Biochemist: The target is the bacterial ribosomal processing cysteine protease Prp: MIDIQFQSEGSNIMSVTITGHADAGPYGYDIVCSAVSALSIGTVNSLSEIAEIHLDVNSAEESGGYLKFTIPTDITQKQMETSQILLKSLQLSLNSIEEEYSEYVNINSL

The starting nanobody, numbered sequentially, is: QVQLQESGGGLVQPGGSLRLSCAASGSLFLLYIMGWYRQTPGNQRELVATIRSSGTTEYADSLKGRFTISRENAENTVYLQMNSLKPEDTAIYYCKYLTEFLGIEILAYWGQGTQVTVSS

Predicted starting complex, target first:
């Protein structure tokens, strides 16, 4: 099971936490791992390169199954707006994956 | 894009030492794994050692104790210290840079390689 949590302050997504395991699983789990890892790492890189923010990123390197990234609060309005577009794009894509693979993905928004 | 520049290869006698360097530049990732692989003609690239952005290292079992991977945080550079070199260590040594999550390699890049030759 891959667990995804979006945490918001008002209408702004402020952090994303993704947990799962890095070991080979059933075919459907491996497909979802490929999609989620590409989208999440791609979004982390886009936040850094496109929104130009100093993203706070944490991972569990021994397991390879934990990733959390947090939007800093000391950024410009333009940086926040760009970040929210990227994060909402991630959320949309992950919701679509959950619809198809609900036995492997669980998404919560707080 | 990520660019990798290896250096430090060369000719060395058996029992000697070499230190390889790999400098990463370009659009670098916040979370990364850098490592060294080696290849002899006709064979696949084999793992030598890796180091994660956290400093966690991994070694091929046959090379543990002779080879040490390390990094210099400020310059995005990793080093491979090779001691007690043997003729069978002769190979092209490649640097690799990647990100990994949920067991999936993302955006892997390879250097051009640096030749290490161990002979008298």
């Amino acid at each position: 099971m891959i667990d995804i949590q979006f945490q918001s302050e008002g209408s702004n997504i402020m952090s994303v936490t993704i947990t799962g395991h890095a070991d080979a699983g059933p075919y459907g789990y491996d497909i979802v791992c490929s999609a989620v890892s590409a989208l999440s790492i791609g979004t982390v890189n886009s936040l850094s390169e496109i929104a130009e923010i100093h993203l706070d990123v944490n991972s569990a390197e021994e397991s390879g199954g934990y990733l959390k990234f947090t939007i800093p609060t000391d950024i410009t309005q333009k940086q926040m707006e760009t970040s929210q577009i990227l994060l909402k794009s991630l959320q949309l894509s992950l919701n679509s994956i959950e619809e198809e693979y609900s036995e492997y993905v669980n998404i919560n928004s707080l | 894009q990520v660019q990798l520049q290896e250096s430090g290869g060369g000719l060395v006698q058996p029992g000697g030492s070499l230190r390889l360097s790999c400098a990463a530049s370009g659009s670098l990732f916040l979370l990364y794994i850098m490592g060294w692989y080696r290849q002899t003609p006709g064979n696949q690239r084999e793992l030598v050692a890796t180091i994660r952005s956290s400093g966690t290292t991994e070694y091929a079992d046959s090379l543990k104790g002779r080879f040490t991977i390390s990094r210099e945080n400020a310059e995005n550079t990793v080093y491979l210290q090779m001691n007690s070199l043997k003729p069978e260590d002769t190979a092209i040594y490649y640097c690799k840079y990647l990100t990994e999550f949920l067991g999936i390699e993302i955006l892997a890049y390879w250097g051009q390689g640096t030749q290490v030759t161990v002979s008298s």

Structural biologist: All structures and binding effects here come from computation rather than measurement.

Biochemist: The first step pairs S54G with I104T. Binder S54 hydrogen-bonds to target E61, and I104 rests against target C33, S34 and S37. What does this do to binding?

Structural biologist: Nothing notable; predicted binding holds steady, so the starting design remains the incumbent. G54 bonds to E61 through its backbone, and T104 loses C33 but keeps both serines. Neither original side chain seems essential.

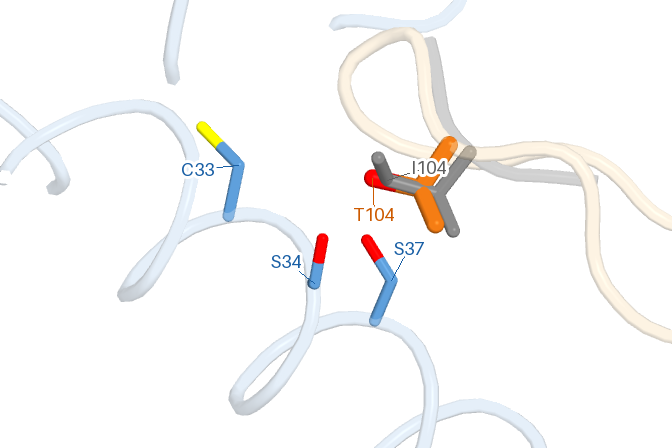
I104T beside target C33, S34 and S37, with the old side chain gray, the new one orange and the target blue. In every panel, a dashed line is a polar contact in that particular model; the text follows the consensus of the predictions, so the two can differ.

Biochemist: Binder S27 grazes target E49, and T99 grazes or leans on target I41. Is binding worse after S27R and T99K?

Structural biologist: Yes, it is predicted to be far worse, with no reliable placement. Lysine's charge may suit the greasy I41 poorly, though either mutation could be responsible.

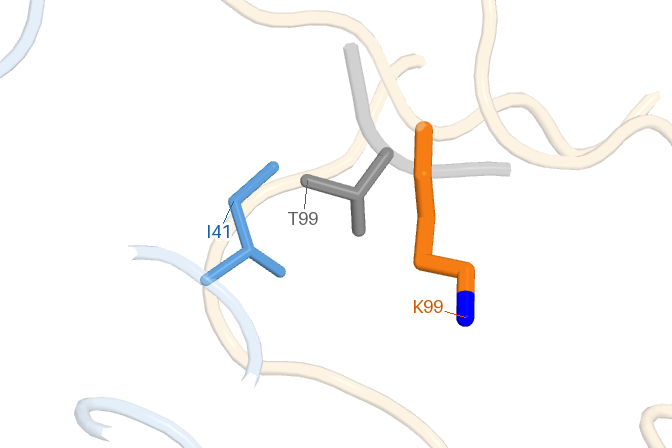
T99K beside target I41.

Biochemist: Binder L30 touches target L55, while L98 has no stable contact. True or false: L30V with L98W strengthens binding.

Structural biologist: True, predicted binding improves, and this becomes the incumbent. V30 meets target V57 instead, and binder S27 gains a hydrogen bond to E49. W98 makes no lasting contact, so any contribution is probably indirect.

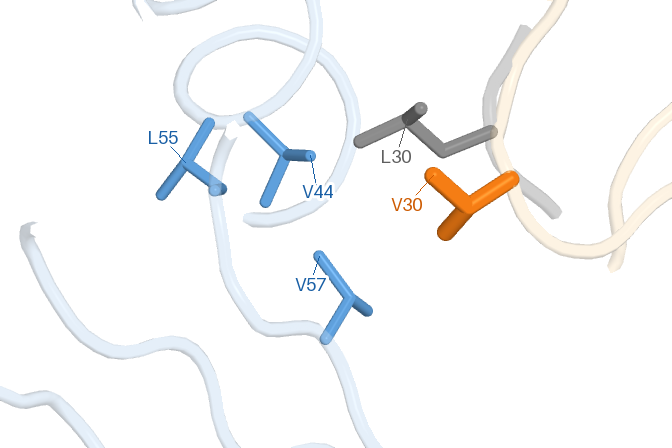
L30V with target V44, L55 and V57.

Biochemist: In CDR3, binder F101 nestles among target I18, S37, I41, G65, Y66 and L67. L102 touches target G20, C33 and V36, and bonds backbone to backbone with G64. What does the swap F101L, L102F do?

Structural biologist: It sharply weakens predicted binding, leaving no trustworthy pose. Both residues remain hydrophobic, so shape probably matters here.

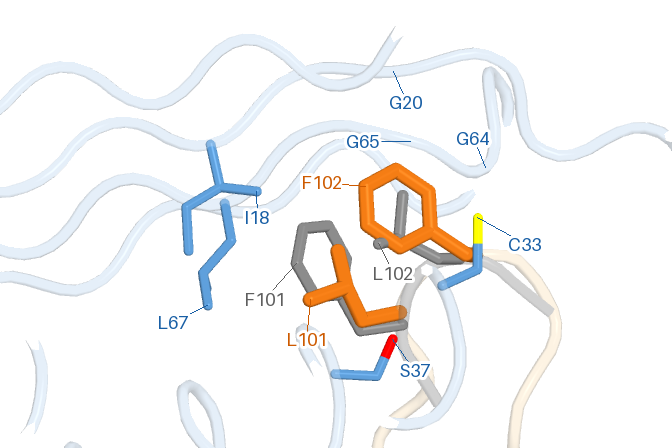
F101L and L102F among target I18, G20, C33, S37, G64, G65 and L67.

Biochemist: Binder S53 hydrogen-bonds to target E61, and L102 sits by target C33 and V36. Do S53R and L102R make a worse binder?

Structural biologist: Yes, far worse in the prediction, which settles on no clear arrangement. Burying a long, charged arginine in leucine's largely nonpolar site is a plausible cause.

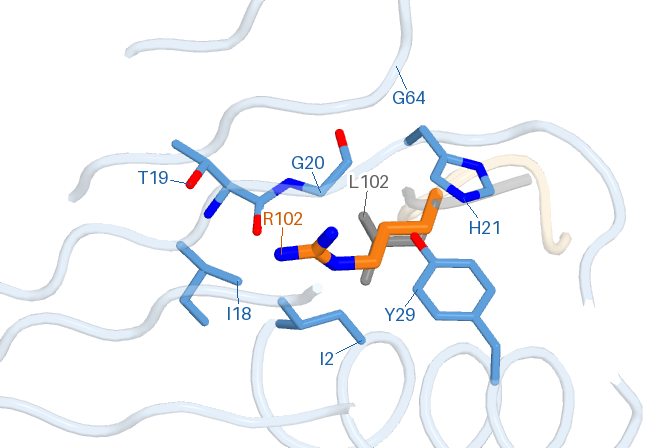
L102R laid onto the earlier design's pose, with target I2, I18, T19, G20, H21, Y29 and G64.

Biochemist: Binder F101 lies against target I18 and L67, and G103 brushes target A22 and G64. True or false: F101I with G103R strengthens binding.

Structural biologist: False; modelled binding gets much weaker, and the placement is uncertain. Isoleucine may not fill the ring's space, or arginine may crowd the loop.

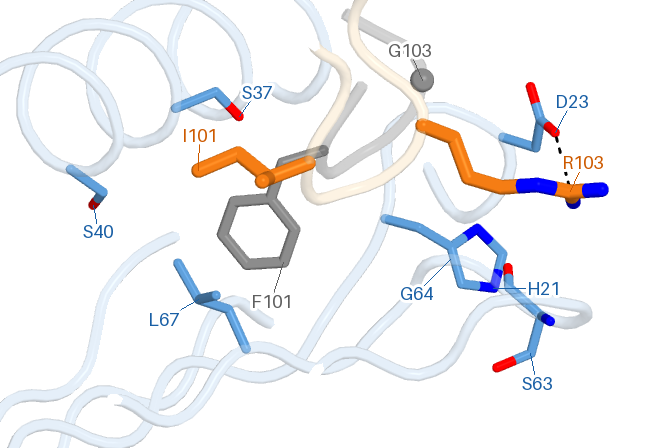
F101I and G103R with target H21, D23, S37, S40, S63, G64 and L67.

Biochemist: What about W98A with L102G? Binder W98 has no steady partner, while L102 contacts target G20, C33 and V36.

Structural biologist: Predicted binding falls steeply, without a convincing pose. Glycine presumably leaves leucine's space empty and loosens the loop, though losing tryptophan could also matter.

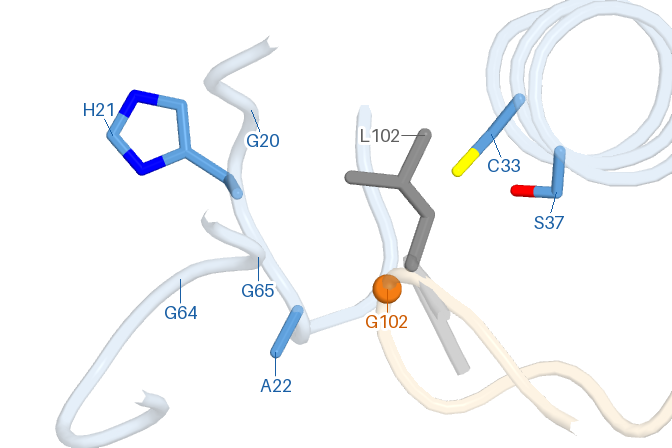
L102G with target G20, H21, A22, C33, S37, G64 and G65.

Biochemist: Binder V30 touches target V57, and S54 hydrogen-bonds to target E61. Is binding worse after V30F and S54Y?

Structural biologist: Yes, it is predicted to be worse. F30 additionally reaches target I41 and V44, and Y54 lies against E61 and E62. But position 54's hydrogen bonds disappear, as does binder R52's contact with E61, perhaps outweighing the added packing.

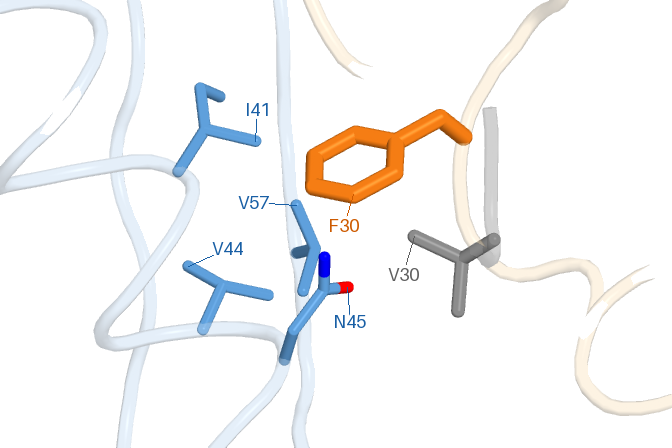
V30F with target I41, V44, N45 and V57.

Biochemist: Binder T56 skims target E62, and I106 covers target S37, A38 and I41. True or false: T56R with I106V strengthens binding.

Structural biologist: False; computed binding is essentially unchanged, and the incumbent stays. R56 forms a salt bridge with E62, while the shorter V106 loses A38. The effects may cancel, or both be small.

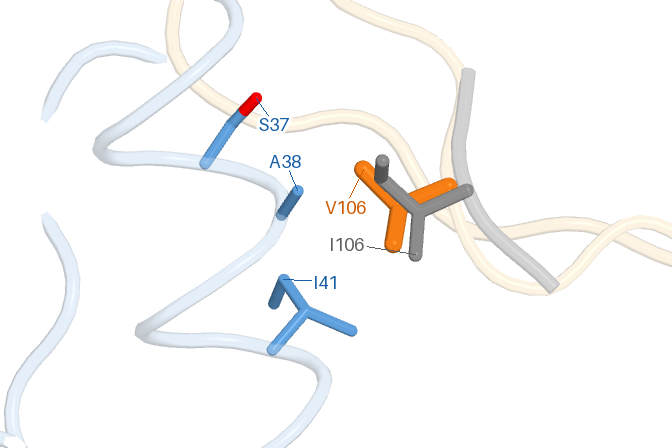
I106V beside target S37, A38 and I41.

Biochemist: What do S53T and L102H do? Binder S53 bonds to target E61, and L102 occupies the site by target C33.

Structural biologist: They greatly weaken predicted binding, and no dependable pose emerges. Histidine's flat, polar ring probably substitutes badly for leucine, though S53T is not tested alone.

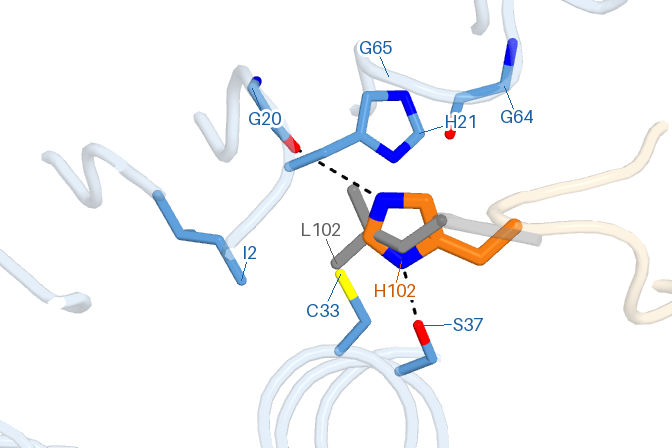
L102H with target I2, G20, H21, C33, S37, G64 and G65.

Biochemist: Binder T57 lacks a stable contact, and T99 only brushes target I41. Is binding worse after T57I and T99S?

Structural biologist: No, it is predicted to be better, making this the incumbent. Contacts at those positions stay the same and don't explain the gain. Elsewhere, binder V30's backbone bonds to target N45, binder T56 bonds to E61, and L102 reaches G65, while binder S27 and S53 lose hydrogen bonds.

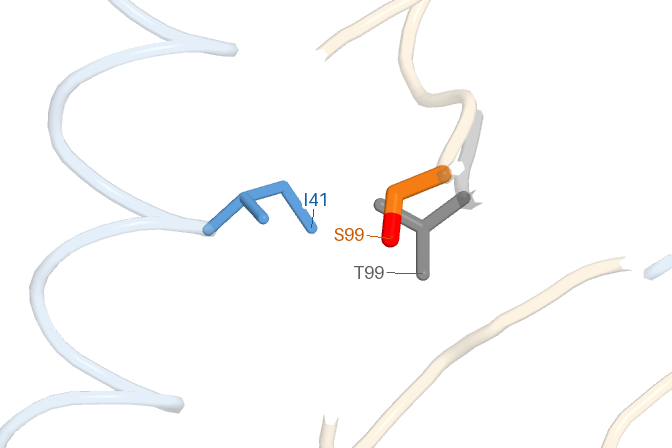
T99S beside target I41.

Biochemist: Binder S27 lightly touches target E49. F101 fills its pocket and now bonds through its backbone to target S37. True or false: S27D with F101H strengthens binding.

Structural biologist: False; predicted binding is far weaker, with the pose unresolved. Histidine brings polarity among target I18, I41 and L67, and aspartate may repel E49.

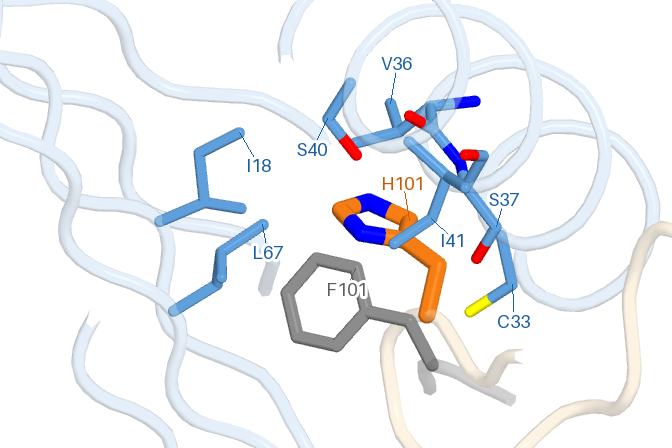
F101H laid onto the earlier design's pose, with target I18, C33, V36, S37, S40, I41 and L67.

Biochemist: Binder L31 leans on target V57, and I104 on target C33, S34 and S37. What do L31R and I104E do?

Structural biologist: Expected binding drops heavily, and the nanobody cannot be placed reliably. Each mutation puts a charge against uncharged residues, where shedding water is likely costly.

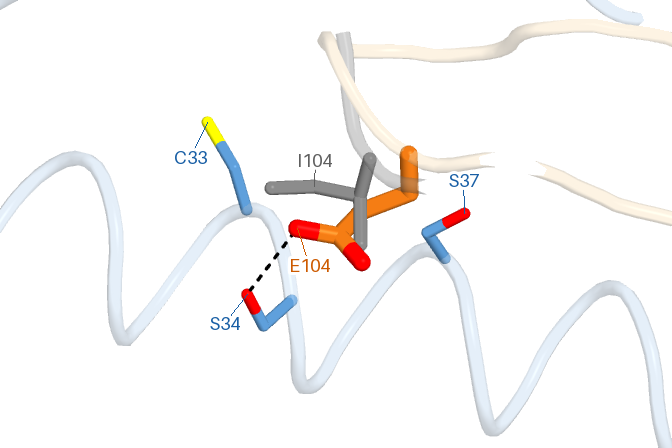
I104E beside target C33, S34 and S37.

Biochemist: Binder V30 now touches target V44 and bonds to N45, while L102 holds its site by target C33. Is binding worse after V30F and L102G?

Structural biologist: Yes, far worse by prediction, with no credible pose. An earlier V30F variant kept one, so suspicion falls mainly on losing leucine.

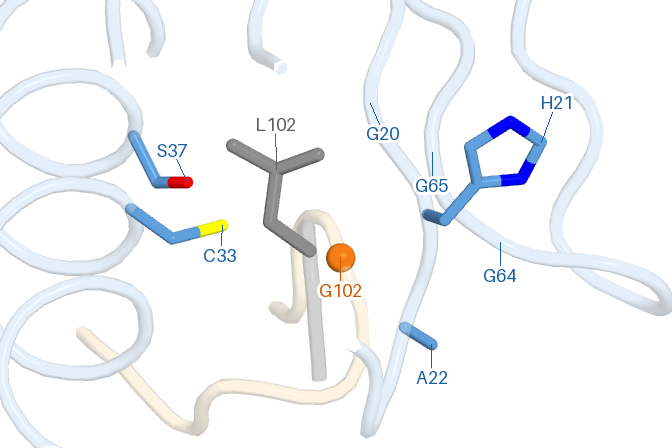
L102G among target G20, H21, A22, C33, S37, G64 and G65.

Biochemist: Binder R52 rests on target E61, and L102 on target G20, C33, V36 and G65. True or false: R52H with L102Y strengthens binding.

Structural biologist: False; modelled binding gets much weaker. H52 still touches E61, and Y102 adds target I2, H21 and a hydrogen bond to G20's backbone. However, binder F101 loses G65 and I104 loses S37. The bulky ring may displace its neighbors, and losing arginine's charge could also hurt.

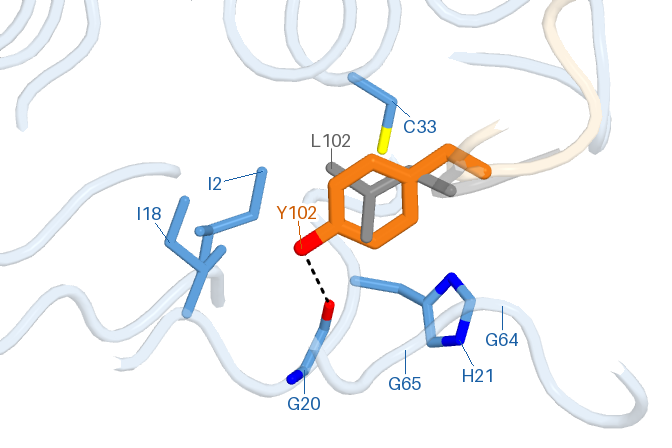
L102Y with target I2, I18, G20, H21, C33, G64 and G65.

Biochemist: From those same contacts, what do R52E and L102G do?

Structural biologist: They weaken predicted binding severely, leaving the pose in doubt. Glutamate could repel target E61, and glycine again removes leucine's packing.

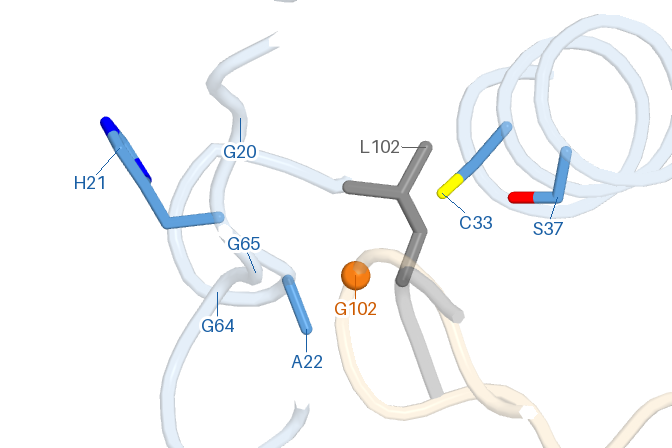
L102G near target G20, H21, A22, C33, S37, G64 and G65.

Biochemist: Binder I104 touches target C33, S34 and S37, while L107 just reaches target N45. Is binding worse after I104S and L107F?

Structural biologist: No, predicted binding improves, and this becomes the incumbent. S104 hydrogen-bonds to target S34, including its backbone, and F107 settles against target A38, I41 and G42. Binder L102 also reaches target I2. A small hydroxyl and a broad ring plausibly suit these helical patches, though their contributions cannot be separated.

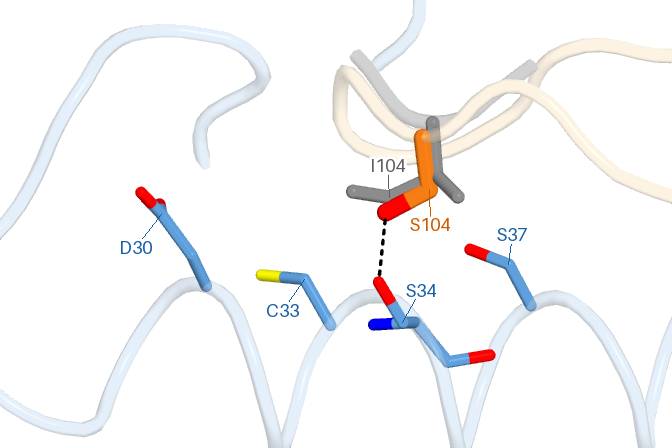
I104S with target D30, C33, S34 and S37.

Biochemist: Which design is best overall?

Structural biologist: That one, carrying L30V, T57I, L98W, T99S, I104S and L107F. It has a confidently modelled interface and is predicted to bind far better than the start: QVQLQESGGGLVQPGGSLRLSCAASGSLFVLYIMGWYRQTPGNQRELVATIRSSGTIEYADSLKGRFTISRENAENTVYLQMNSLKPEDTAIYYCKYWSEFLGSEIFAYWGQGTQVTVSS

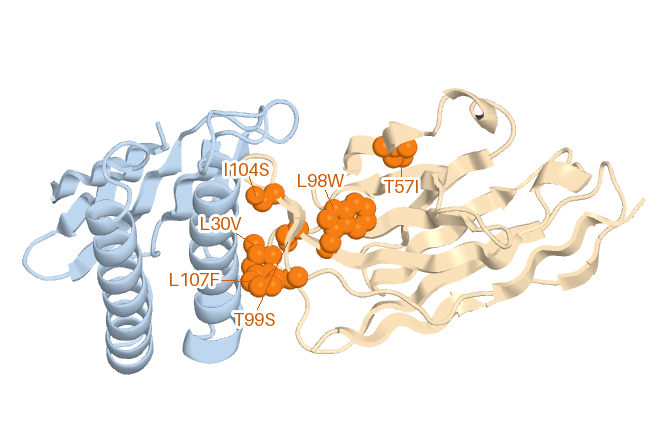
The final complex, target pale blue and binder pale orange, with side chains that differ from the start as orange spheres.

Biochemist: What does this target want from a binder?

Structural biologist: The predictions favor a hydrophobic CDR3 anchor: phenylalanine at 101 among target I18, I41 and L67, and leucine at 102 by target C33 and V36, its backbone bonded to G64. Every variant replacing either fares far worse, although each carries a second mutation.

Around that anchor, they favor a small hydroxyl at 104 for target S34, and hydrophobic I106 and F107 over target A38 and I41. In CDR1, binder V30 and L31 suit target V44 and V57, with F29 against N45. In CDR2, binder R52 and a hydrogen bond from position 54 suit target E61.

They disfavor reshaping the anchor, adding charges against uncharged patches, and gaining bulk at the expense of existing contacts.